# Mutating a minibinder against a Halovivax DUF7344 protein

The target is a DUF7344 domain-containing protein from Halovivax.

Target sequence: MEWHRFETTLARQQFAGDESIPSDVFDILSSEDARYTVYALAHDPDQTLSQLADFVVGFTAMRSGTITTPADHENVRIRLHHAVLPKLDAAGYVTYDRSSRTIEAAPRHDTVNAALGLAR

Starting binder sequence: MRRRLSPEERRRAYERSVENLVRYIAGLVRSGEISEEEAERRLEKLARYQVLFLAFIEGRPASREYVREEGERTYTARLIRRLERALRR

Predicted structure:
């Protein structure tokens, strides 16, 4: 049901060419940072950039056994701010306010997450 | 070359990373970049992440409701106390 089910479902749908999932979903979710972001918002739909970076850093540490540092946190914040969140915003997955650095899940996020079996 | 990690190894790496993160947040408070109140709000979410990640390590499901309730019950006060200790150093 959790992350493993999410990744398995996404891979199965991409491999099978499932027409119920828009093709741009697979492009956007090809990035590991994007998948971590979508997963984080499934559990907590409103976050600041720094809170989201805390999630991504912690998930990385937990999955890889890597002890993360302040530099890792800053690098994640930079990638989220400049690349990941603008792309998810443009695709309608999140609303990212660059000035306040707040993220909200957008309606498309909930619909696609339900189809991919993420916890609500 | 990384080998497969045991649940215990994953737990230790995560816990050490949380220690680093709390010290980092304390540094942000001391520099005035964020207030103590902002730091505490950040730790409230971190408590939820800790419940989720420990459940992940042990292969257990974790609903949004369970994550929120268990985070508040078990981890929020612990993380705030760690922040307070780091600020006194």
């Amino acid at each position: 049901m959790e992350w493993h089910r999410f990744e398995t479902t996404l891979a199965r749908q991409q491999f099978a060419g499932d027409e119920s999932i828009p093709s741009d979903v697979f492009d956007i979710l090809s990035s590991e940072d994007a998948r971590y972001t979508v997963y984080a918002l499934a559990h907590d739909p409103d976050q600041t950039l720094s809170q989201l970076a805390d999630f991504v850093v912690g998930f990385t540490a937990m999955r890889s056994g890597t002890i993360t540092t302040p530099a890792d946190h800053e690098n994640v914040r930079i990638r989220l701010h400049h690349a990941v969140l603008p792309k998810l915003d443009a695709a309608g997955y999140v609303t990212y306010d660059r000035s306040s650095r707040t993220i909200e899940a957008a309606p498309r996020h909930d619909t696609v997450n339900a189809a991919l079996g993420l916890a609500r | 070359m990384r080998r497969r990690l045991s649940p215990e190894e994953r737990r230790r790496a995560y816990e050490r990373s949380v220690e680093n993160l709390v010290r980092y947040i304390a540094g942000l408070v001391r520099s005035g970049e964020i207030s103590e109140e902002e730091a505490e709000r950040r730790l409230e979410k971190l408590a939820r992440y800790q419940v989720l990640f420990l459940a992940f390590i042990e292969g257990r499901p974790a609903s949004r409701e369970y994550v929120r309730e268990e985070g508040e019950r078990t981890y929020t006060a612990r993380l705030i106390r760690r922040l307070e200790r780091a600020l006194r150093r």

All structures here are predictions, and each effect comes from comparing modelled complexes, not from measurement.

## 1. F56W and P61N

The binder's F56, in helix 2, packs against target W3, F59 and M62, while its loop residue P61 only grazes target E2. The predicted call on F56W with P61N is no real difference, so the starting design remains the incumbent, the best design so far.

W56 keeps the same partners and adds target Y39, and N61 brushes target M1, G117 and A119. The site appears to have room for a larger ring without rewarding it.

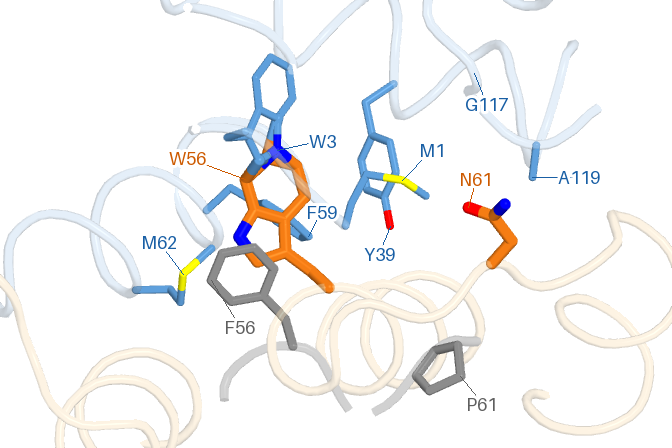
F56W and P61N near target W3, Y39, F59 and M62, with old side chains in gray, new ones in orange and target residues in blue. Dashes in these pictures mark polar contacts in a single prediction; the text counts only contacts that most of the models share.

## 2. S17A and R64W

S17, in helix 1, hydrogen-bonds to target T68. R64, in helix 3, hydrogen-bonds to the backbone of target A42 and lies against H43, P45 and R120. If the binder undergoes S17A and R64W, the complex is predicted to form far less readily, and the incumbent stays.

No reliable binding mode emerges. Tryptophan cannot reproduce arginine's reach and charge, a plausible cause, although the two mutations are not tested separately.

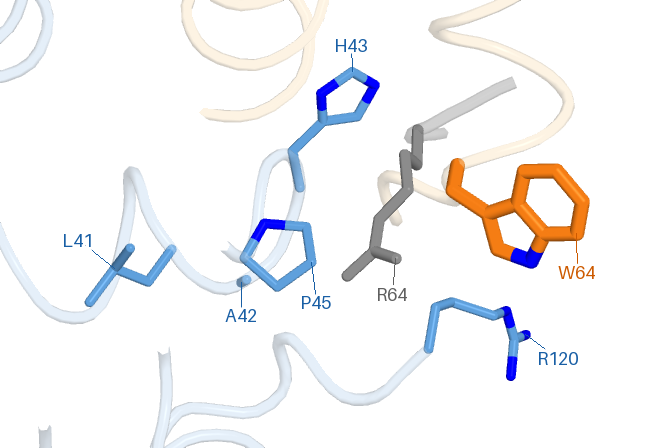
R64W beside target A42, H43, P45 and R120.

## 3. R10Q and F53I

R10, in helix 1, barely reaches target M62, and F53, in helix 2, rests on target F59 and M62. Together, R10Q and F53I are predicted to stabilize the complex, and this variant becomes the incumbent.

Q10 now packs against target M62, and I53 adds target F55 to the phenylalanine's partners, though binder S17 loses its hydrogen bond. A compact, branched side chain may fit this hydrophobic patch better than a flat ring, but the glutamine could equally contribute.

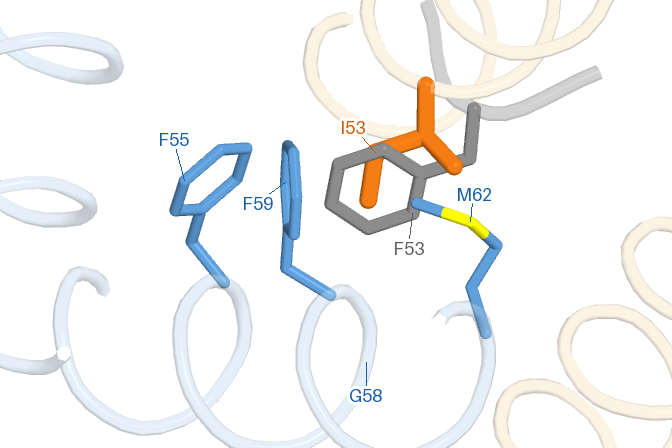
F53I among target F55, G58, F59 and M62.

## 4. S17L and K45R

S17 now sits lightly against target V57, G58, A61 and T68. K45, in helix 2, packs on target D44 and Q51, forms a salt bridge with D44 and hydrogen-bonds to the D46 backbone. The predicted affinity of the S17L, K45R variant sinks far below the incumbent's, and both mutations are dropped.

The binder has no dependable placement. Leucine may crowd the space that serine occupies, and arginine, despite keeping the charge, has a bulkier tip than lysine.

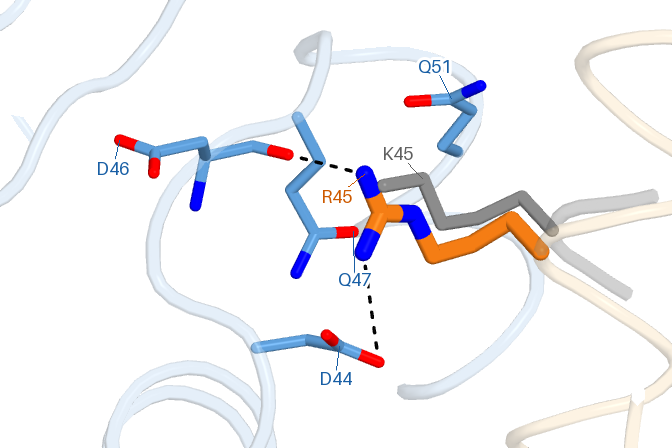
K45R beside target D44, D46, Q47 and Q51.

## 5. R42N and A62S

R42, in helix 2, packs and forms a salt bridge with target D54, and hydrogen-bonds to H73. The backbone of binder loop residue A62 hydrogen-bonds to target H43. Once R42N and A62S are in place, the binder is predicted to bind far more loosely, so the incumbent holds.

The model finds no convincing complex. Serine can in principle keep a backbone bond, so suspicion falls on the short, neutral asparagine, which cannot form the salt bridge.

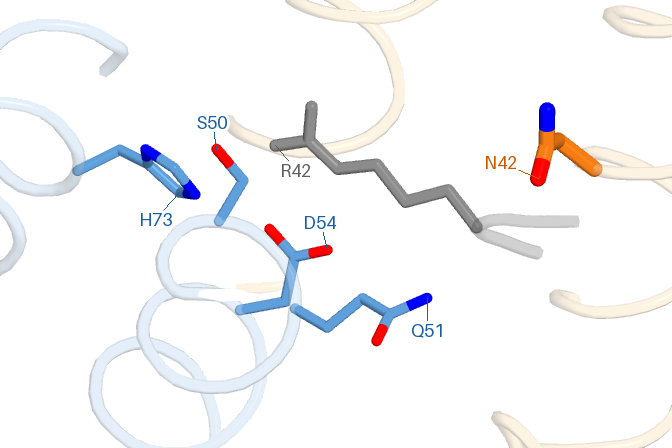
R42N, laid onto the incumbent's pose, near target S50, Q51, D54 and H73.

## 6. R42A and R48L

R42 engages target D54 and H73, while R48, further along helix 2, forms a salt bridge with target D44. For R42A with R48L, the computed call is much worse, and neither is kept.

The binder's position is again uncertain. Two positive charges facing an acidic surface vanish together, which probably explains the loss without showing which matters more.

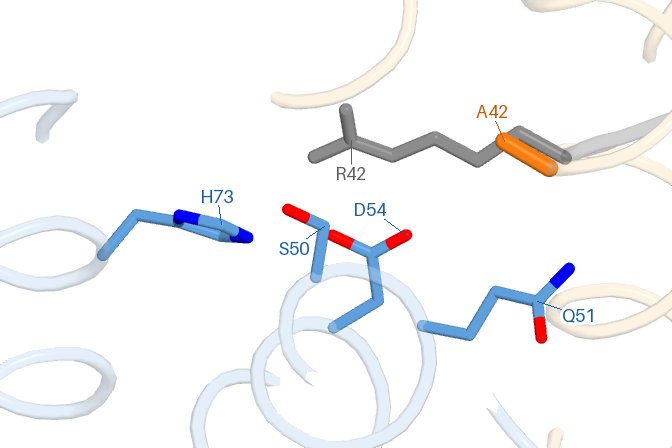
R42A, superimposed on the incumbent's pose, near target S50, Q51, D54 and H73.

## 7. L5I and K45A

L5, in the N-terminal loop, packs on target S64, and K45 contacts target D44, D46 and Q51. With L5I and K45A, the complex is expected to form about as readily, leaving the incumbent in place.

I5 only skims target residues 62 to 65, and A45 retains just Q51. Helix 1 loses the contact between Y14 and target M62 but gains others with target T66, I67 and T68. The lysine's salt bridge seems dispensable, or these gains offset it.

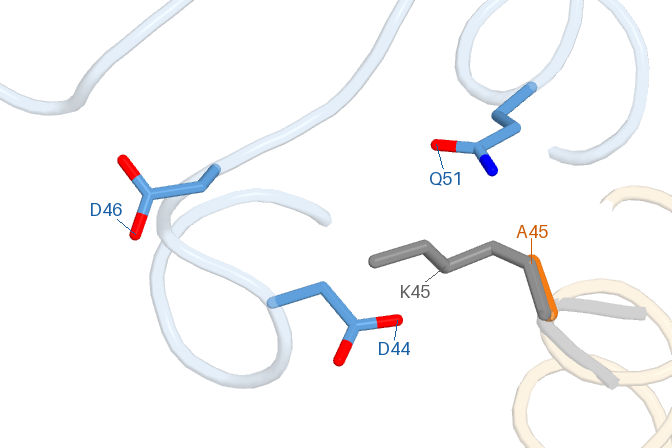
K45A near target D44, D46 and Q51.

## 8. N20D and A62V

N20, in helix 1, hydrogen-bonds to the backbone of target T68, and A62 bonds through its own backbone to target H43. The modelled outcome of N20D and A62V is an essentially unchanged complex stability, and the incumbent stands.

Both bonds disappear: D20 merely brushes target I67 and T68, and V62 target E2 and H43. Neither bond appears essential in this design.

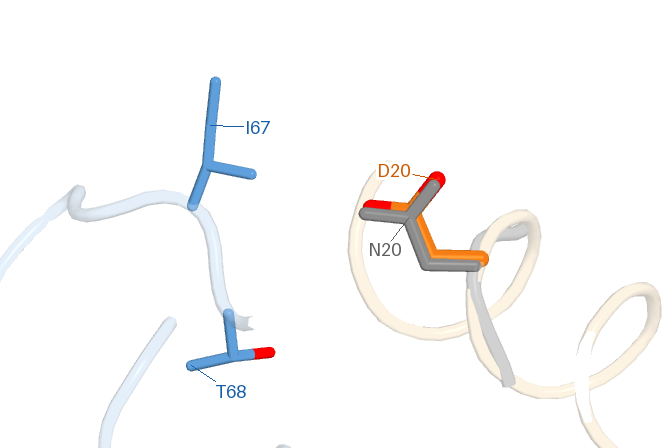
N20D beside target I67 and T68.

## 9. Y14L and F56M

Y14, in helix 1, covers target G58 and M62, and F56 lies against target W3, F59 and M62. The predicted affinity of the Y14L, F56M variant stays roughly level with the incumbent's, so it is not adopted.

L14 keeps M62, and M56 keeps all three partners. Binder Y24 also gains a hydrogen bond to target R77, and R42 reaches target S50. Positions 14 and 56 seem to need hydrophobic bulk more than an aromatic ring.

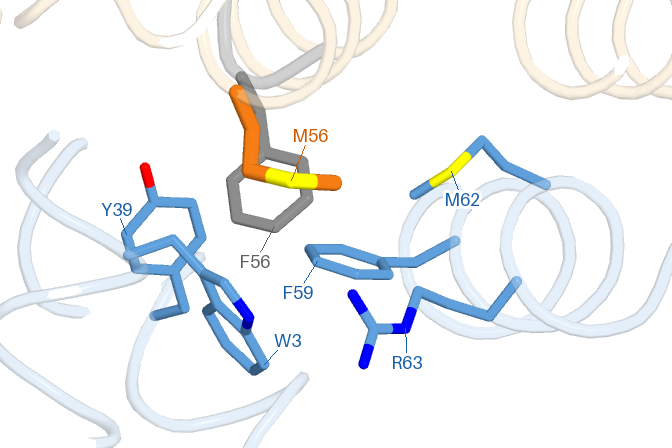
F56M among target W3, Y39, F59, M62 and R63.

## 10. Q10E and Y49V

Q10 rests on target M62. Y49, in helix 2, packs against target Q47, Q51, D54 and F55, and hydrogen-bonds to Q47 and the Q51 backbone. Once it carries Q10E and Y49V, the binder is predicted to bind more loosely, and the incumbent remains.

E10 still meets M62, but V49 keeps only F55, which binder I53 no longer contacts. Valine's poor fit to helices, or an added negative charge near an acidic target, could be responsible.

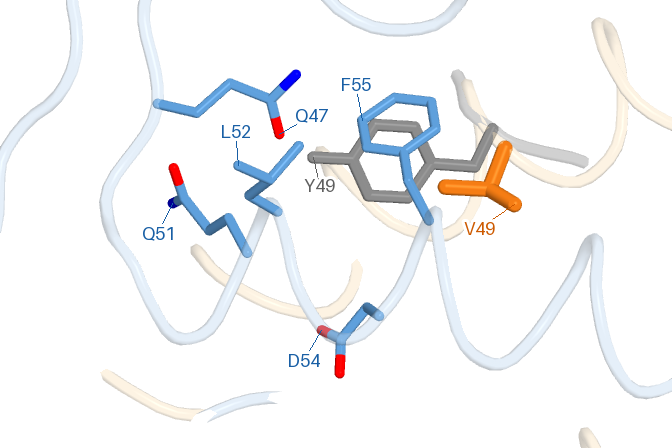
Y49V near target Q47, Q51, D54 and F55.

## 11. K45N and S63V

K45 contacts target D44, D46 and Q51, while the binder's loop residue S63 hardly touches target R120. The predicted call on K45N with S63V is far worse, and both are discarded.

N45 retains only Q51, and V63 has no stable partner. Despite a few gains elsewhere, binder Y49 loses packing on target Q51, L52 leaves F55, and R64 loses its bond to A42. Since alanine is tolerated at 45, the missing charge is an unlikely sole cause. Asparagine may weaken the helix, or valine may disturb the loop before R64.

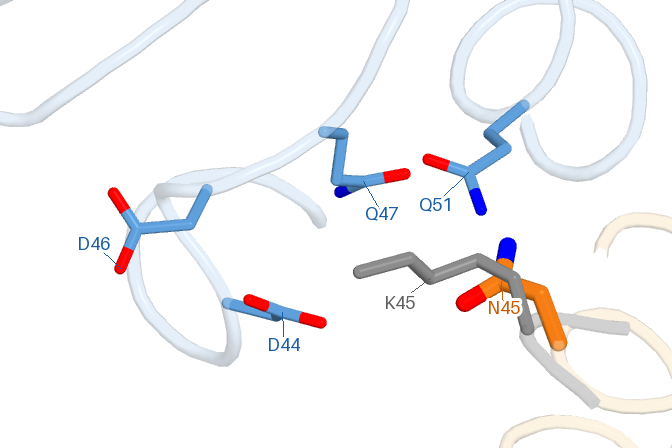
K45N beside target D44, D46, Q47 and Q51.

## 12. L21I and V67L

L21, in helix 1, packs on target D54, and V67, in helix 3, has no lasting target contact. If the binder undergoes L21I and V67L, the complex is predicted to form about as readily, so the incumbent is retained.

I21 adds target V57 and L67 reaches target H43. Binder R42 gains target S50, while Y49 loses packing on Q51. These conservative swaps seem to rearrange contacts with little net benefit.

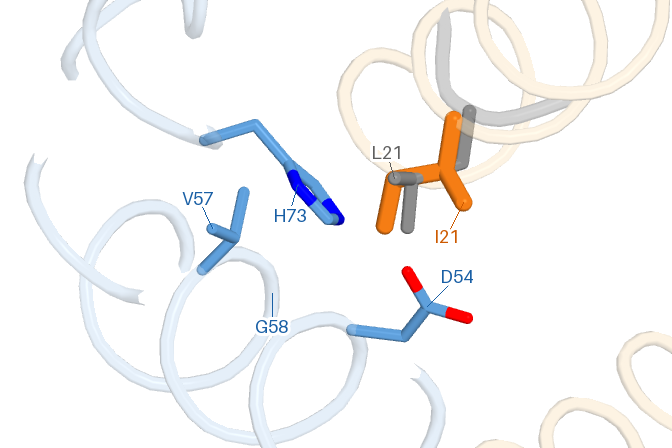
L21I near target D54, V57, G58 and H73.

## 13. S17A and Y49D

S17 lightly touches target V57, G58, A61 and T68, while Y49 spans target Q47, Q51, D54 and F55. The computed outcome of S17A and Y49D is a more stable complex, and this variant becomes the incumbent.

A17 remains a light contact, and D49 packs only on F55. Binder K45 trades its bonds to target D44 and D46 for one to Q47. The contacts do not explain the gain, though alanine may steady helix 1. Its presence here also points to R64W as the likelier problem in variant 2.

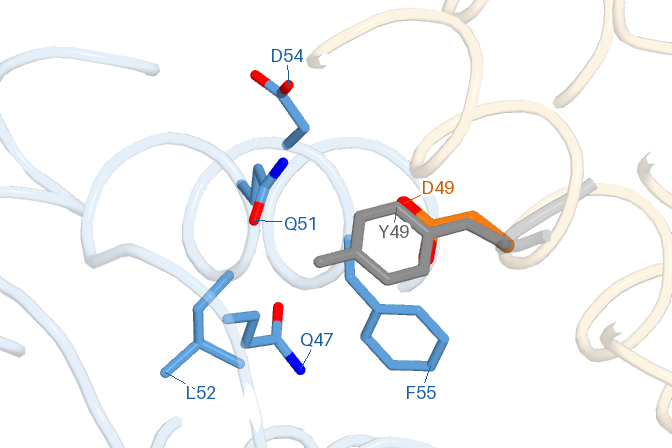
Y49D near target Q47, Q51, D54 and F55.

## 14. Q10K and I53Y

Q10 packs on target M62, and I53 on target F55, F59 and M62. The predicted affinity of the Q10K, I53Y variant falls below the incumbent's, and it is set aside.

K10 keeps M62, but Y53 loses both phenylalanines. This fits a preference for isoleucine over an aromatic ring, although position 10 changes here too, as it does in variant 3.

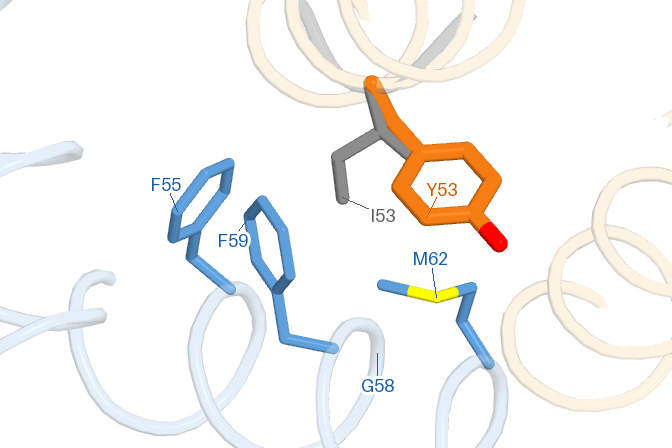
I53Y among target F55, G58, F59 and M62.

## 15. Y24R and I53L

Y24, in helix 1, lies against target P70 and H73, while I53 occupies the patch of target F55, F59 and M62. Once Y24R and I53L are made, the binder is expected to bind far more loosely, and the incumbent stays.

No trustworthy arrangement is found. Arginine lacks the broad ring that suits proline and histidine, and leucine branches differently from isoleucine, so either could upset the fit.

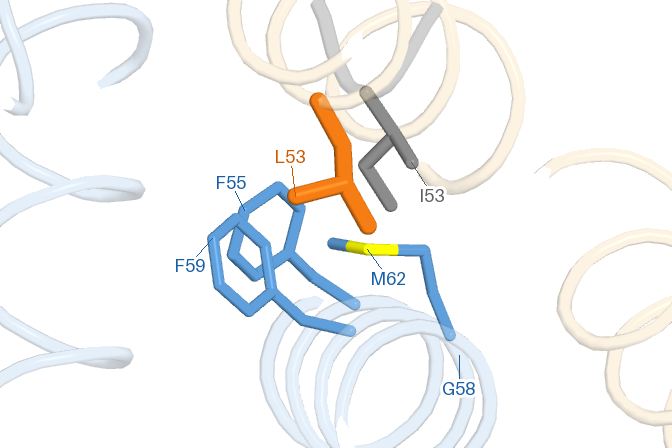
I53L, laid onto the incumbent's pose, among target F55, G58, F59 and M62.

## 16. L5H and R42K

L5 now skims target residues 62 to 65. R42 packs on target S50 and D54, with a salt bridge to D54 and a hydrogen bond to H73. For L5H with R42K, the modelled call is much worse, and neither is kept.

H5 makes no steady contact, and K42 keeps only the salt bridge. The binder shifts, and its R64 stops packing on target H43. Charge alone seems insufficient at 42, where arginine's branched tip can engage two partners at once.

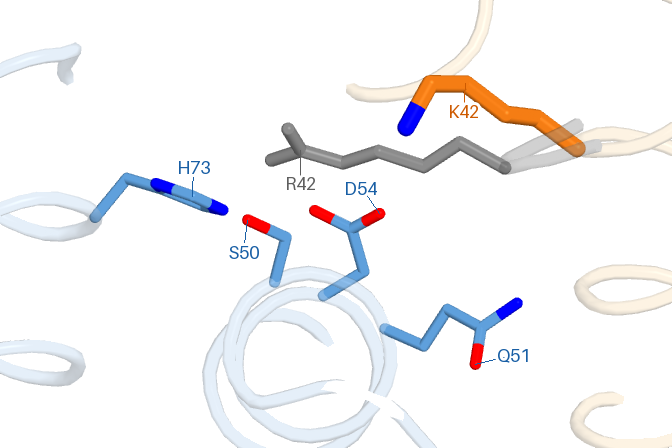
R42K near target S50, Q51, D54 and H73.

## 17. N20D and K45R

N20 bonds to the backbone of target T68, and K45 packs on target D44, Q47 and Q51, hydrogen-bonding to Q47. With N20D and K45R, the complex is predicted to form far less readily, so the incumbent holds.

D20 keeps the bond and packs on T68, while R45 leaves Q47 and restores the links to D44 and D46. These contacts do not account for the drop. K45R is the stronger suspect, since it also appears in variant 4 and N20D is tolerated in variant 8.

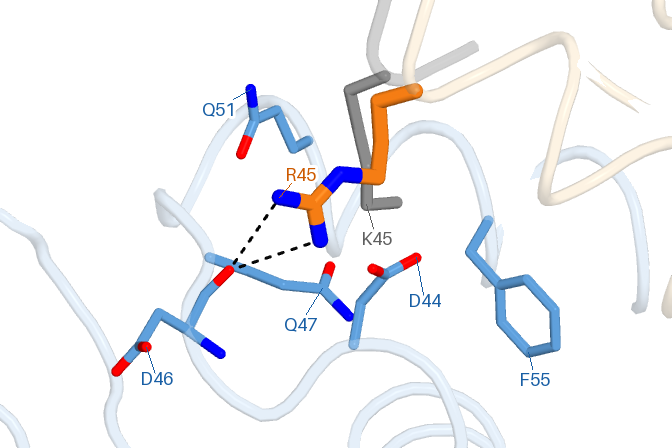
K45R beside target D44, D46, Q47, Q51 and F55.

## 18. Q10E and I25S

Q10 rests on target M62, and I25, also in helix 1, scarcely touches target D54. Q10E and I25S are predicted to destabilize the complex greatly, and both are dropped.

The model cannot place the binder with confidence. Isoleucine may support the binder's own fold, which serine would weaken, but Q10E also features in variant 10 and may share the blame.

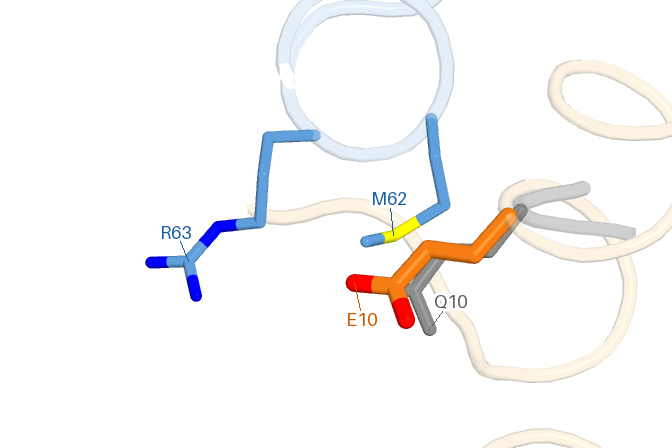
Q10E, superimposed on the incumbent's pose, beside target M62 and R63.

## What the predictions favor

The best design overall is variant 13, which carries R10Q, S17A, Y49D and F53I. It is predicted to bind better than the starting design, with a confidently modelled interface.

Final binder sequence: MRRRLSPEEQRRAYERAVENLVRYIAGLVRSGEISEEEAERRLEKLARDQVLILAFIEGRPASREYVREEGERTYTARLIRRLERALRR

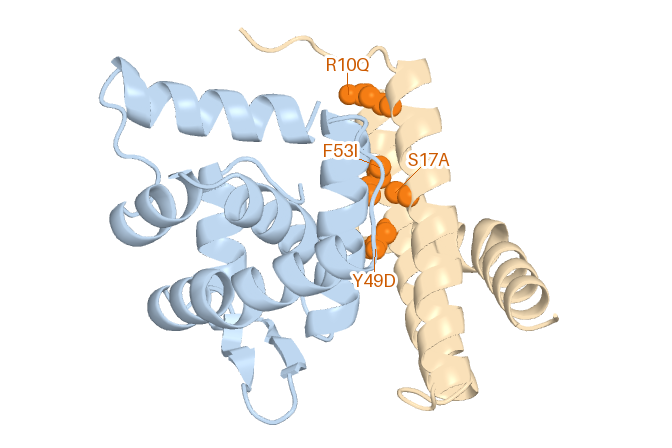
The final complex, with the target in pale blue, the binder in pale orange and side chains that differ from the start as orange spheres.

The predictions favor hydrophobic cover for target F55, F59 and M62, supplied by binder Y14, L52, I53, F56 and I57. Isoleucine is the preferred residue at 53, whereas 14 tolerates leucine and 56 tolerates tryptophan or methionine. Along helix 1, the best design has glutamine at 10, a small residue at 17 and tyrosine at 24 against target P70 and H73.

Around this patch, they favor binder arginines: R42 for target D54 and H73, R48 for D44, and R64 for A42 and H43. The case is strongest for R42, since all three replacements accompany large predicted losses. Position 49 can do without tyrosine's many contacts, and 45 accepts lysine or alanine.

Because every variant pairs two mutations, the warnings are inferences. The predictions argue against replacing those arginines or Y24, and against a charge at 10, leucine at 17, serine at 25, arginine or asparagine at 45, and tyrosine or leucine at 53.